# Mutating a minibinder against flagellar protein FlgN

The target is flagellar protein FlgN from Eubacteriales: MISQQVLSAASAAERQMYLALSEVEDLTQELAQAIDRQDQVSVRLFLSLRQEQINRLTEQKALLQHLCSQLPAESAALLQGILSGTPPSSCPEAEELSRQVERNRILLERVLRADLRSSQRLCGRDSFYGTR

The starting design is an 86-residue minibinder: MSKEEKKKKKIVKEIKKIIKELPPEAIKLSPALKLLEIFGGDYIDKKEALKLLKKFKKEIQDADEEEMAKEILEFQKEILDEFKKR

Structure prediction before any mutation:
Amino acid sequence: MISQQVLSAASAAERQMYLALSEVEDLTQELAQAIDRQDQVSVRLFLSLRQEQINRLTEQKALLQHLCSQLPAESAALLQGILSGTPPSSCPEAEELSRQVERNRILLERVLRADLRSSQRLCGRDSFYGTR
Amino acid sequence: MSKEEKKKKKIVKEIKKIIKELPPEAIKLSPALKLLEIFGGDYIDKKEALKLLKKFKKEIQDADEEEMAKEILEFQKEILDEFKKR
């Protein structure tokens, strides 16, 4: 059993990760465009801004790990399962958290696709990690 | 903590260790490795994620810049394929 207070805190962290992943997606697209136009100032800026959002994800993940560490083993395993995308079986109080986790899973896949497209643009150059 | 959960934590720990051993160039231009580290393969099979990561590390060990870019693309495609399975 997981308290509503813990579920609410986990949901808040998952929502923060959604916002950060959305920014990573947008910045990845902006980065690809800046590379295409050879705008190195914007490339440096977008790399820096994207790294800030990645740091935000790391912080929120650490909060979720901390929440799990405060729970008895049975409750911690249940919460860890929900956060890993396992649907709650007969746990309706975790349904909102589970939906947010699923939204984040879908968004992460989108981010990885945007990243692949960006890398494909870089492979068409003499140097993968920059301009010549 | 269950036996299965201890195994999963060991896999996540090894994923993080391997990512820390990779060249910074592989991480700088692609967030895929860092996102795998952060999420620890939460949404994909952790054993498969570790297997792909070990293959990637081996393939870039003596790679030049062009070879590394090619291997990053292959890793990105392989990770996406694992997402589709789950």
């Amino acid at each position: 059993m997981i308290s509503q207070q813990v579920l609410s805190a986990a949901s808040a962290a998952e929502r923060q990760m959604y916002l950060a992943l959305s920014e990573v997606e947008d910045l990845t697209q902006e980065l690809a465009q800046a590379i295409d136009r050879q705008d190195q100032v914007s490339v440096r800026l977008f790399l820096s801004l994207r790294q800030e959002q990645i740091n935000r994800l790391t912080e929120q993940k650490a909060l979720l790990q901390h929440l799990c560490s405060q729970l008895p083993a049975e409750s911690a395993a249940l919460l860890q399962g929900i956060l890993s995308g396992t649907p709650p079986s007969s746990c309706p109080e975790a349904e909102e958290l589970s939906r947010q986790v699923e939204r984040n899973r879908i968004l992460l896949e989108r981010v990885l696709r945007a990243d692949l497209r960006s890398s494909q643009r870089l492979c068409g150059r003499d140097s993968f990690y920059g301009t010549r | 903590m269950s036996k299965e959960e201890k195994k999963k934590k060991k896999i996540v720990k090894e994923i993080k260790k391997i990512i820390k051993e990779l060249p910074p160039e592989a991480i700088k231009l692609s967030p895929a490795l860092k996102l795998l580290e952060i999420f620890g393969g939460d949404y994909i099979d952790k054993k498969e994620a570790l297997k792909l990561l070990k293959k990637f590390k081996k393939e870039i060990q003596d790679a030049d810049e062009e070879e590394m870019a090619k291997e990053i693309l292959e890793f990105q495609k392989e990770i996406l394929d694992e997402f589709k399975k789950r």

All structures and binding outcomes here come from computation, not from experiment.

Trial 1. In the L73G variant, the binder's predicted hold on the target is far weaker. L73, in binder helix 5, lies against target S119, Q120 and C123. Glycine keeps no steady contact, and the binder shifts on the target. Removing the side chain probably costs both packing and helix stability, so the starting sequence remains the working design.

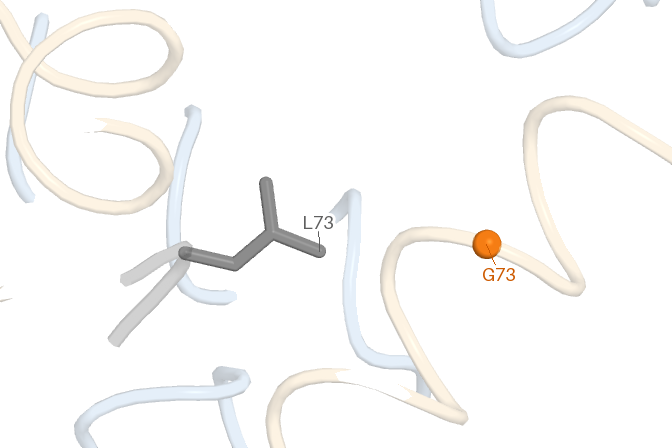
L73G, with the old binder laid onto the new pose, the old side chain gray and the new one orange; target residues, blue in close-ups, are too distant to be drawn here. In every panel, a dashed line is a polar contact in that particular model; the text counts only contacts that most of the models share.

Trial 2. L73I is worth a look, because it improves predicted binding. Isoleucine meets the same target residues, S119, Q120 and C123. Elsewhere, binder L35 and Q76 gain packing against target I54 and D115 respectively, while binder L29 loses a backbone hydrogen bond to target R50. A side chain that branches nearer the backbone may simply fit this patch better. L73I enters the working design.

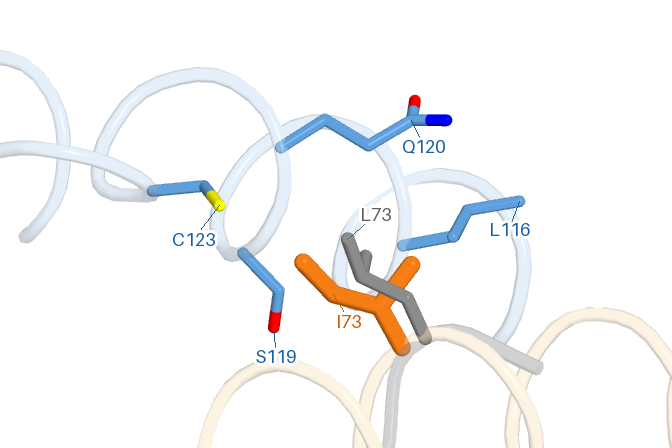
L73I beside target L116, S119, Q120 and C123.

Trial 3. As a variant of the working design, A26M with Q76L and F83L is predicted to be a stronger binder. In helix 2, M26 reaches target Y129, where alanine had no steady contact. In helix 5, L76 gives up glutamine's hydrogen bonds to target D115 and S119 but still lies against D115 and L116. Binder L83 keeps target E109 and lets go of L108 and L112. Binder K28 and L29 also gain backbone hydrogen bonds to target R50. No single mutation can take the credit, and all three are carried forward.

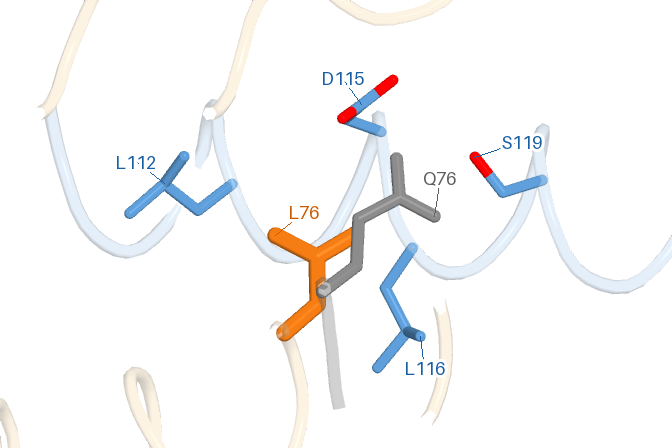
Q76L beside target L112, D115, L116 and S119.

Trial 4. The E65Q variant is expected to bind far more weakly than the working design. E65, in binder helix 5, only grazes target Y129, yet with glutamine there the binder cannot be placed reliably on the target. The mutation removes a negative charge while keeping the shape, and so faint a contact does not explain the loss. E65 stays.

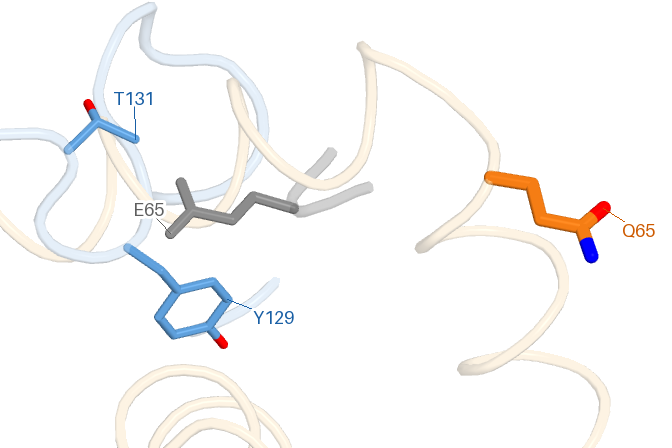
E65Q, laid onto the earlier design's pose, with target Y129 and T131.

Trial 5. In the G40A variant, the modelled hold on the target is much weaker. Neither residue at this binder loop position makes a steady target contact, but the pose moves. Binder P31, A32 and L36 pick up contacts, while binder I38 loses target L57 and binder F39 loses target L21. The loop may need a backbone conformation that glycine adopts more easily, and G40 is retained.

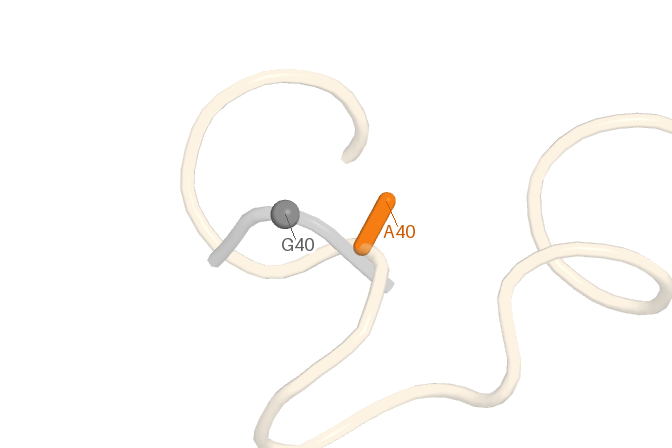
G40A, with no target residue near enough to be drawn.

Trial 6. L29F deserves a look, because it severely impairs predicted binding. L29, in binder helix 2, makes a backbone hydrogen bond to target R50 and rests against target Y129. With phenylalanine, no convincing complex emerges. The larger, rigid ring may not fit where leucine does, and the mutation is dropped.

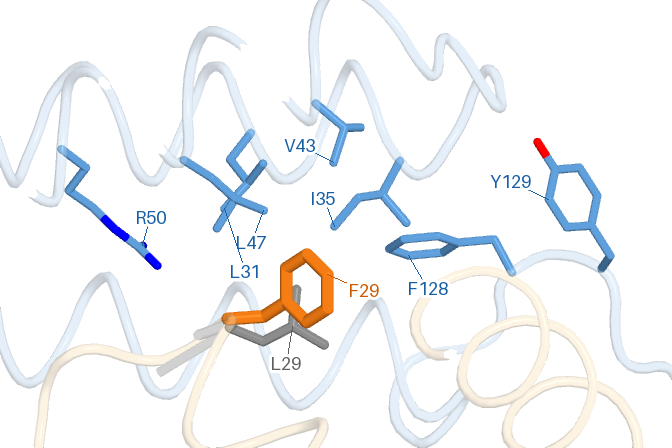
L29F among target residues including L47, R50, F128 and Y129.

Trial 7. As a variant of the working design, F39H is predicted to be a far weaker binder. F39, in binder helix 3, sits against the hydrophobic target residues M17, L21 and L108. Histidine keeps M17 and L108 but loses L21, and the hydrogen bond from binder D42 to target S84 also goes. A smaller, more polar ring probably suits this greasy surface poorly, so F39 stays.

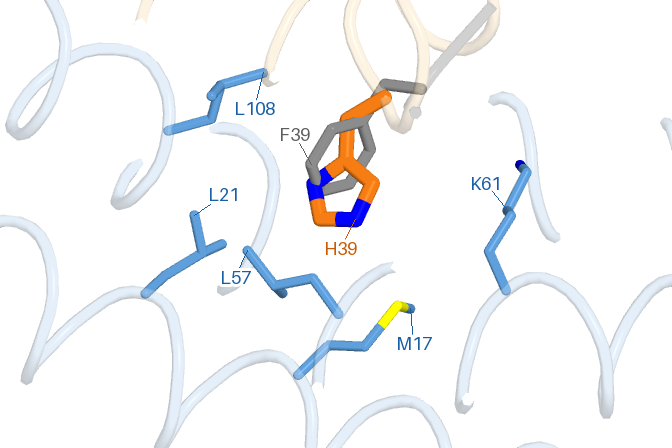
F39H with target M17, L21, L57, K61 and L108.

Trial 8. The K46I variant is expected to bind much more weakly than the working design. K46, in binder helix 4, just brushes target S84, and isoleucine has no steady partner. Binder P31 gains target V24, but binder E5, A69 and L80 lose target Q80, Y129 and L116 respectively. These scattered changes offer no clear cause, and the lysine is kept.

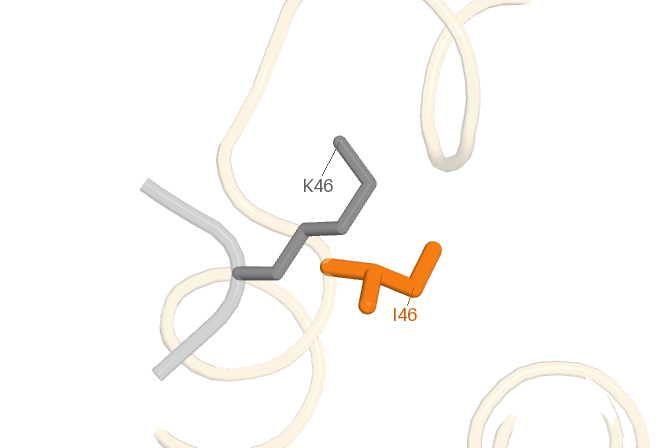
K46I, with the old binder laid onto the new pose and no target residue close enough to be drawn.

Trial 9. In the K28E variant, the computed hold on the target is far weaker. This helix 2 position keeps its backbone hydrogen bond to target R50, but the binder shifts and loses interactions with target Q80, S84 and Y129. A glutamate near an arginine might look attractive, yet no salt bridge appears. The charge reversal may instead disturb how the helix sits. K28 remains.

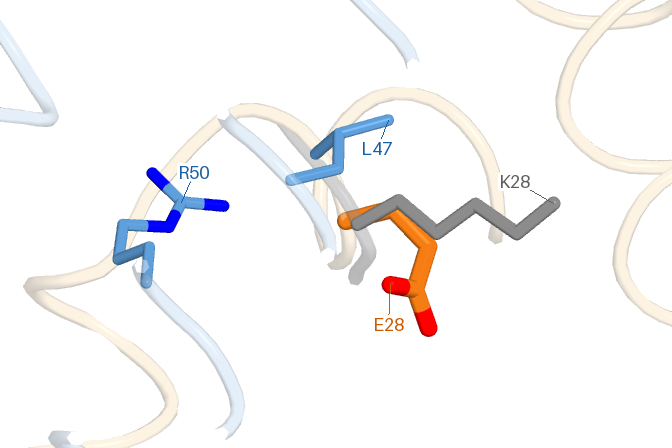
K28E beside target L47 and R50.

Trial 10. The combination of S30Q, F39Y and E65Y is of interest because it sharply impairs predicted binding. In the working design, loop residue S30 hydrogen-bonds to target D115, F39 lies on target M17, L21 and L108, and E65 skims target Y129. The variant has no trustworthy placement. All three side chains grow, so crowding is plausible, but the damage cannot be assigned to any one. None is kept.

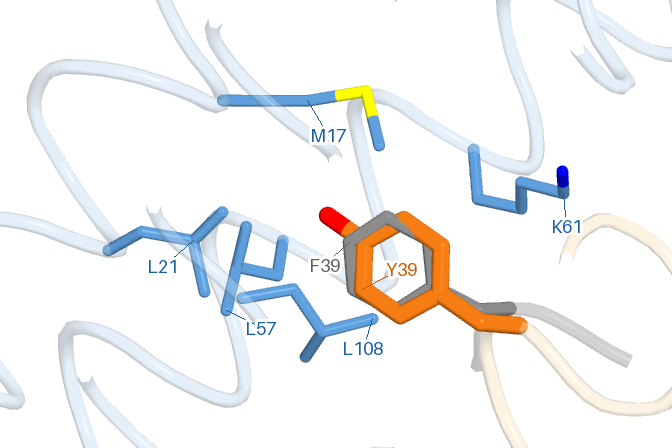
F39Y with target M17, L21, L57, K61 and L108.

Trial 11. As a variant of the working design, M26Q is modelled as a much weaker binder. Methionine in helix 2 rests on target Y129, and with glutamine the binding mode becomes uncertain. Losing that contact is unlikely to be the whole story, since the original alanine managed without it. A polar amide may be unwelcome in this spot, and M26 stays.

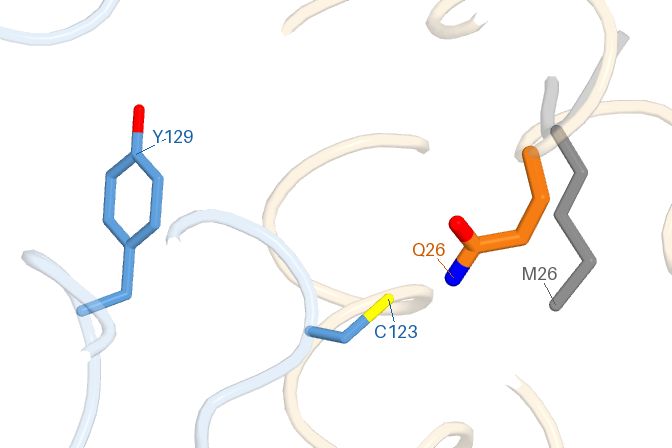
M26Q near target C123 and Y129.

Trial 12. The L83T variant is predicted to show far weaker binding than the working design. L83, near the end of binder helix 5, leans on target E109, and the threonine variant finds no dependable pose. Both phenylalanine and leucine are accommodated here, which suggests that threonine is too small, too polar or too poor a helix former. Leucine is retained.

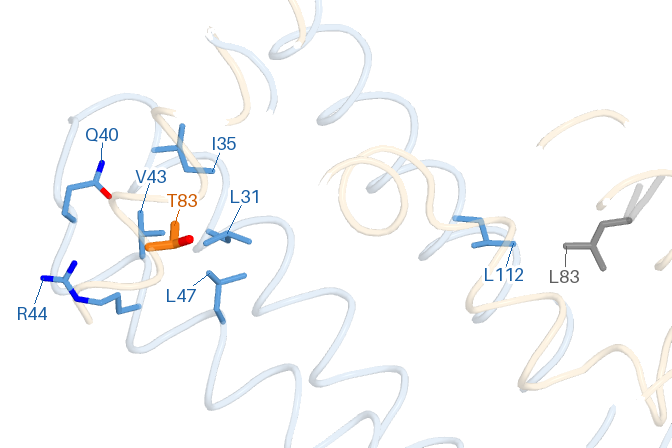
L83T, laid onto the earlier design's pose, with target residues including V43, R44, L47 and L112.

Trial 13. In the I73V variant, the predicted hold on the target is essentially unchanged. Valine keeps target S119 and Q120 but no longer reaches L116 or C123. Binder L29 gains target F128, and binder E5 loses target Q80. Since valine matches isoleucine, and isoleucine outdoes leucine, branching at the beta carbon may matter more than reach at this helix 5 site. The working design keeps I73.

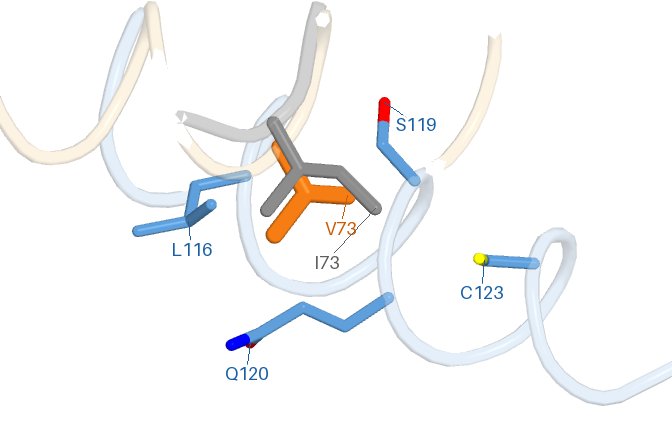
I73V beside target L116, S119, Q120 and C123.

Trial 14. F39R merits a look, because it greatly impairs computed binding. The phenylalanine that covers target M17, L21 and L108 gives way to a long, charged side chain, and the binder no longer docks in a well-defined way. Burying a charge against these residues is probably costly, in keeping with the poor showing of polar histidine. F39 stays.

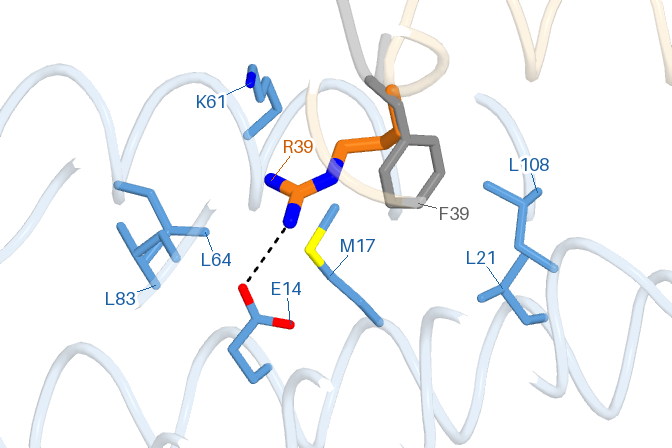
F39R among target residues including E14, M17, L21, K61 and L108.

Trial 15. As a variant of the working design, I38V is predicted to be a weaker binder. Both residues, in binder helix 3, touch target L57 and K61. Binder Y43 gains a hydrogen bond to the backbone of target V101, while binder D42 loses its bond to target S84. Valine is one carbon smaller and may fill the same space less snugly, so isoleucine is kept.

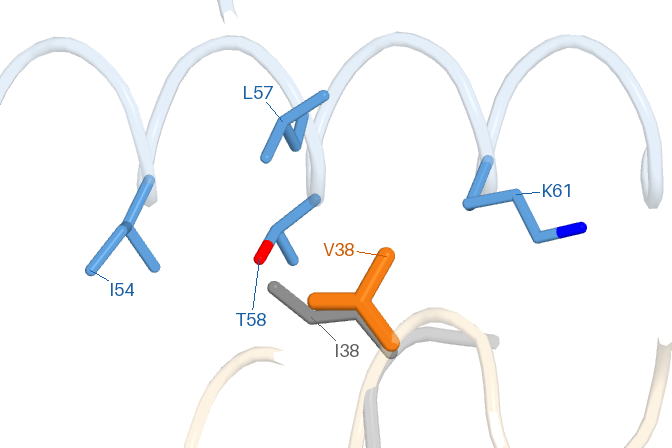
I38V beside target I54, L57, T58 and K61.

Trial 16. The L29D variant is expected to bind far more weakly than the working design. Aspartate loses both the backbone hydrogen bond to target R50 and the packing against target Y129, leaving only a glancing contact with R50. Taken with L29F, this suggests that the site prefers a medium-sized aliphatic side chain, despite the positive charge nearby. L29 remains.

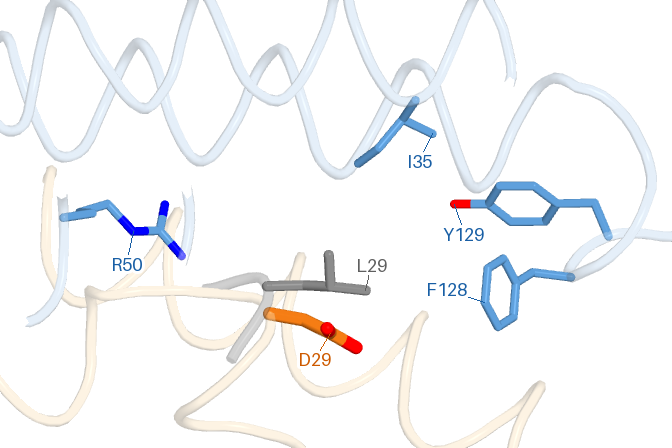
L29D with target I35, R50, F128 and Y129.

Trial 17. In the variant carrying L29F, L52I and L76R, the modelled hold on the target is far weaker. Beforehand, binder L29 engages target R50 and Y129, binder L76 lies against target D115 and L116, and L52 in binder helix 4 has no steady target contact. Afterwards, the complex cannot be modelled with confidence. L29F does comparable harm alone, so this says little about the other two. All three are discarded.

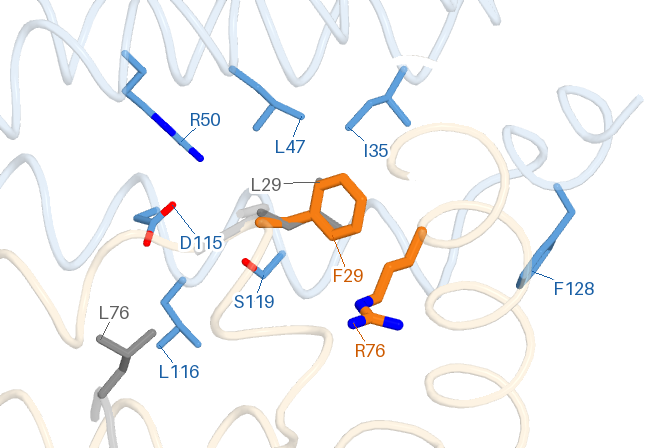
L29F and L76R with target residues including R50, D115, L116 and F128.

Trial 18. L35I is worth a look, because it improves predicted binding. Leucine, in binder helix 3, sits against target L108, whereas isoleucine only lightly touches target V24, I54, L108 and V111. Nearby, binder S30 adds a hydrogen bond to target S119, binder P31 trades target D115 for I54, and binder A32 takes up D115. The benefit may therefore be indirect, with the new shape letting its neighbours settle better. L35I joins the working design.

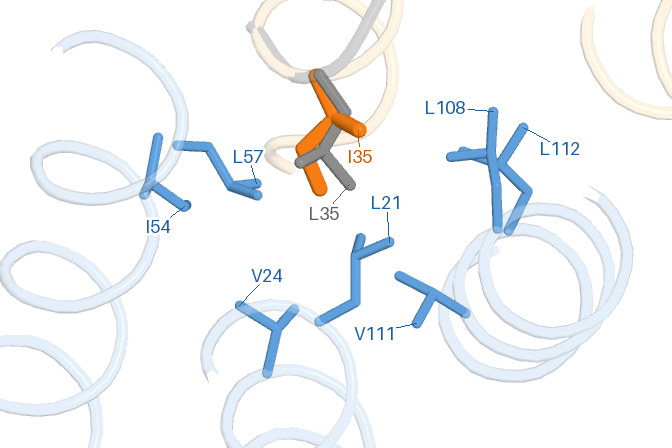
L35I among target residues including V24, I54, L108 and V111.

Trial 19. As a variant of the working design, F39R with I73V and L76R is predicted to be a far weaker binder. Binder F39 now contacts target M17, L21, L57, K61 and L108, while binder I73 and L76 share target L116. No reliable pose survives the three mutations. F39R is the likeliest cause, as it was damaging alone and I73V was neutral, but L76R has not been isolated. None is carried forward.

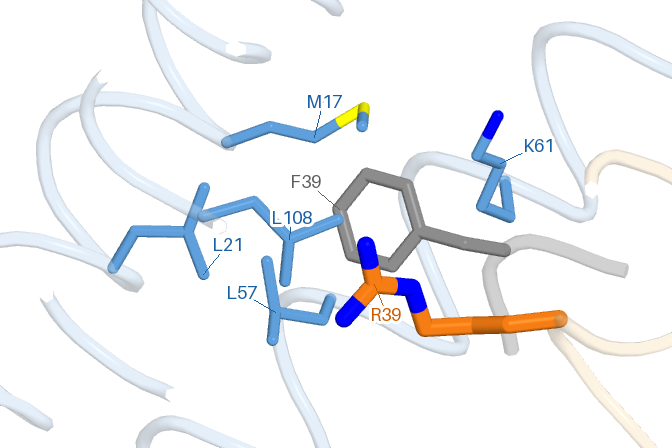
F39R, laid onto the earlier design's pose, with target M17, L21, L57, K61 and L108.

The best design overall comes from trial 18. It carries A26M, L35I, L73I, Q76L and F83L, and is predicted to bind far better than the start.

Its sequence is: MSKEEKKKKKIVKEIKKIIKELPPEMIKLSPALKILEIFGGDYIDKKEALKLLKKFKKEIQDADEEEMAKEIIEFLKEILDELKKR

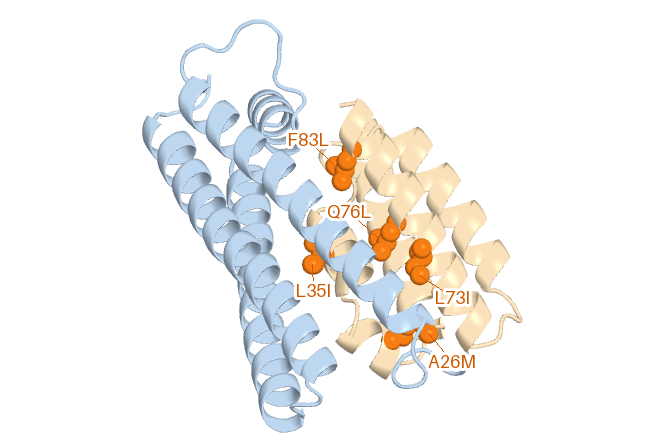
The final complex, with the target pale blue, the binder pale orange and the side chains that differ from the start shown as orange spheres.

Against FlgN, the predictions favor closely fitted nonpolar side chains on two main patches. On the first, binder helix 3 presents F39 to the hydrophobic surface around target M17, L21 and L108. Beside it, isoleucine is preferred to valine at binder position 38 and to leucine at 35. On the second, binder helix 5 runs along the target from E109 to C123. Here binder position 73 does best with beta-branched isoleucine or valine, and L80 adds packing. Leucines at 76 and 83 are favored together with M26, which meets target Y129, though their benefit is seen only as a group.

Polar contacts frame this packing in the final model. Binder K28 and L29 make backbone hydrogen bonds to target R50, binder S30 bonds to target D115 and S119, binder D42 forms a salt bridge with target K61, and binder Y43 pairs backbone to backbone with target S84. No trial tests binder S30, D42 or Y43 on its own, so their importance is inferred from the structure.

The predictions disfavor polar or charged replacements at binder positions 26, 29, 39 and 83, phenylalanine at 29 and glycine at 73. They also favor keeping the binder's K28, G40, K46 and E65, where little side-chain contact with the target does not mean that a mutation is harmless. Both gains that can be traced to a single mutation come from turning leucine into isoleucine, so what the predictions reward most clearly is a small change of shape that preserves hydrophobic character.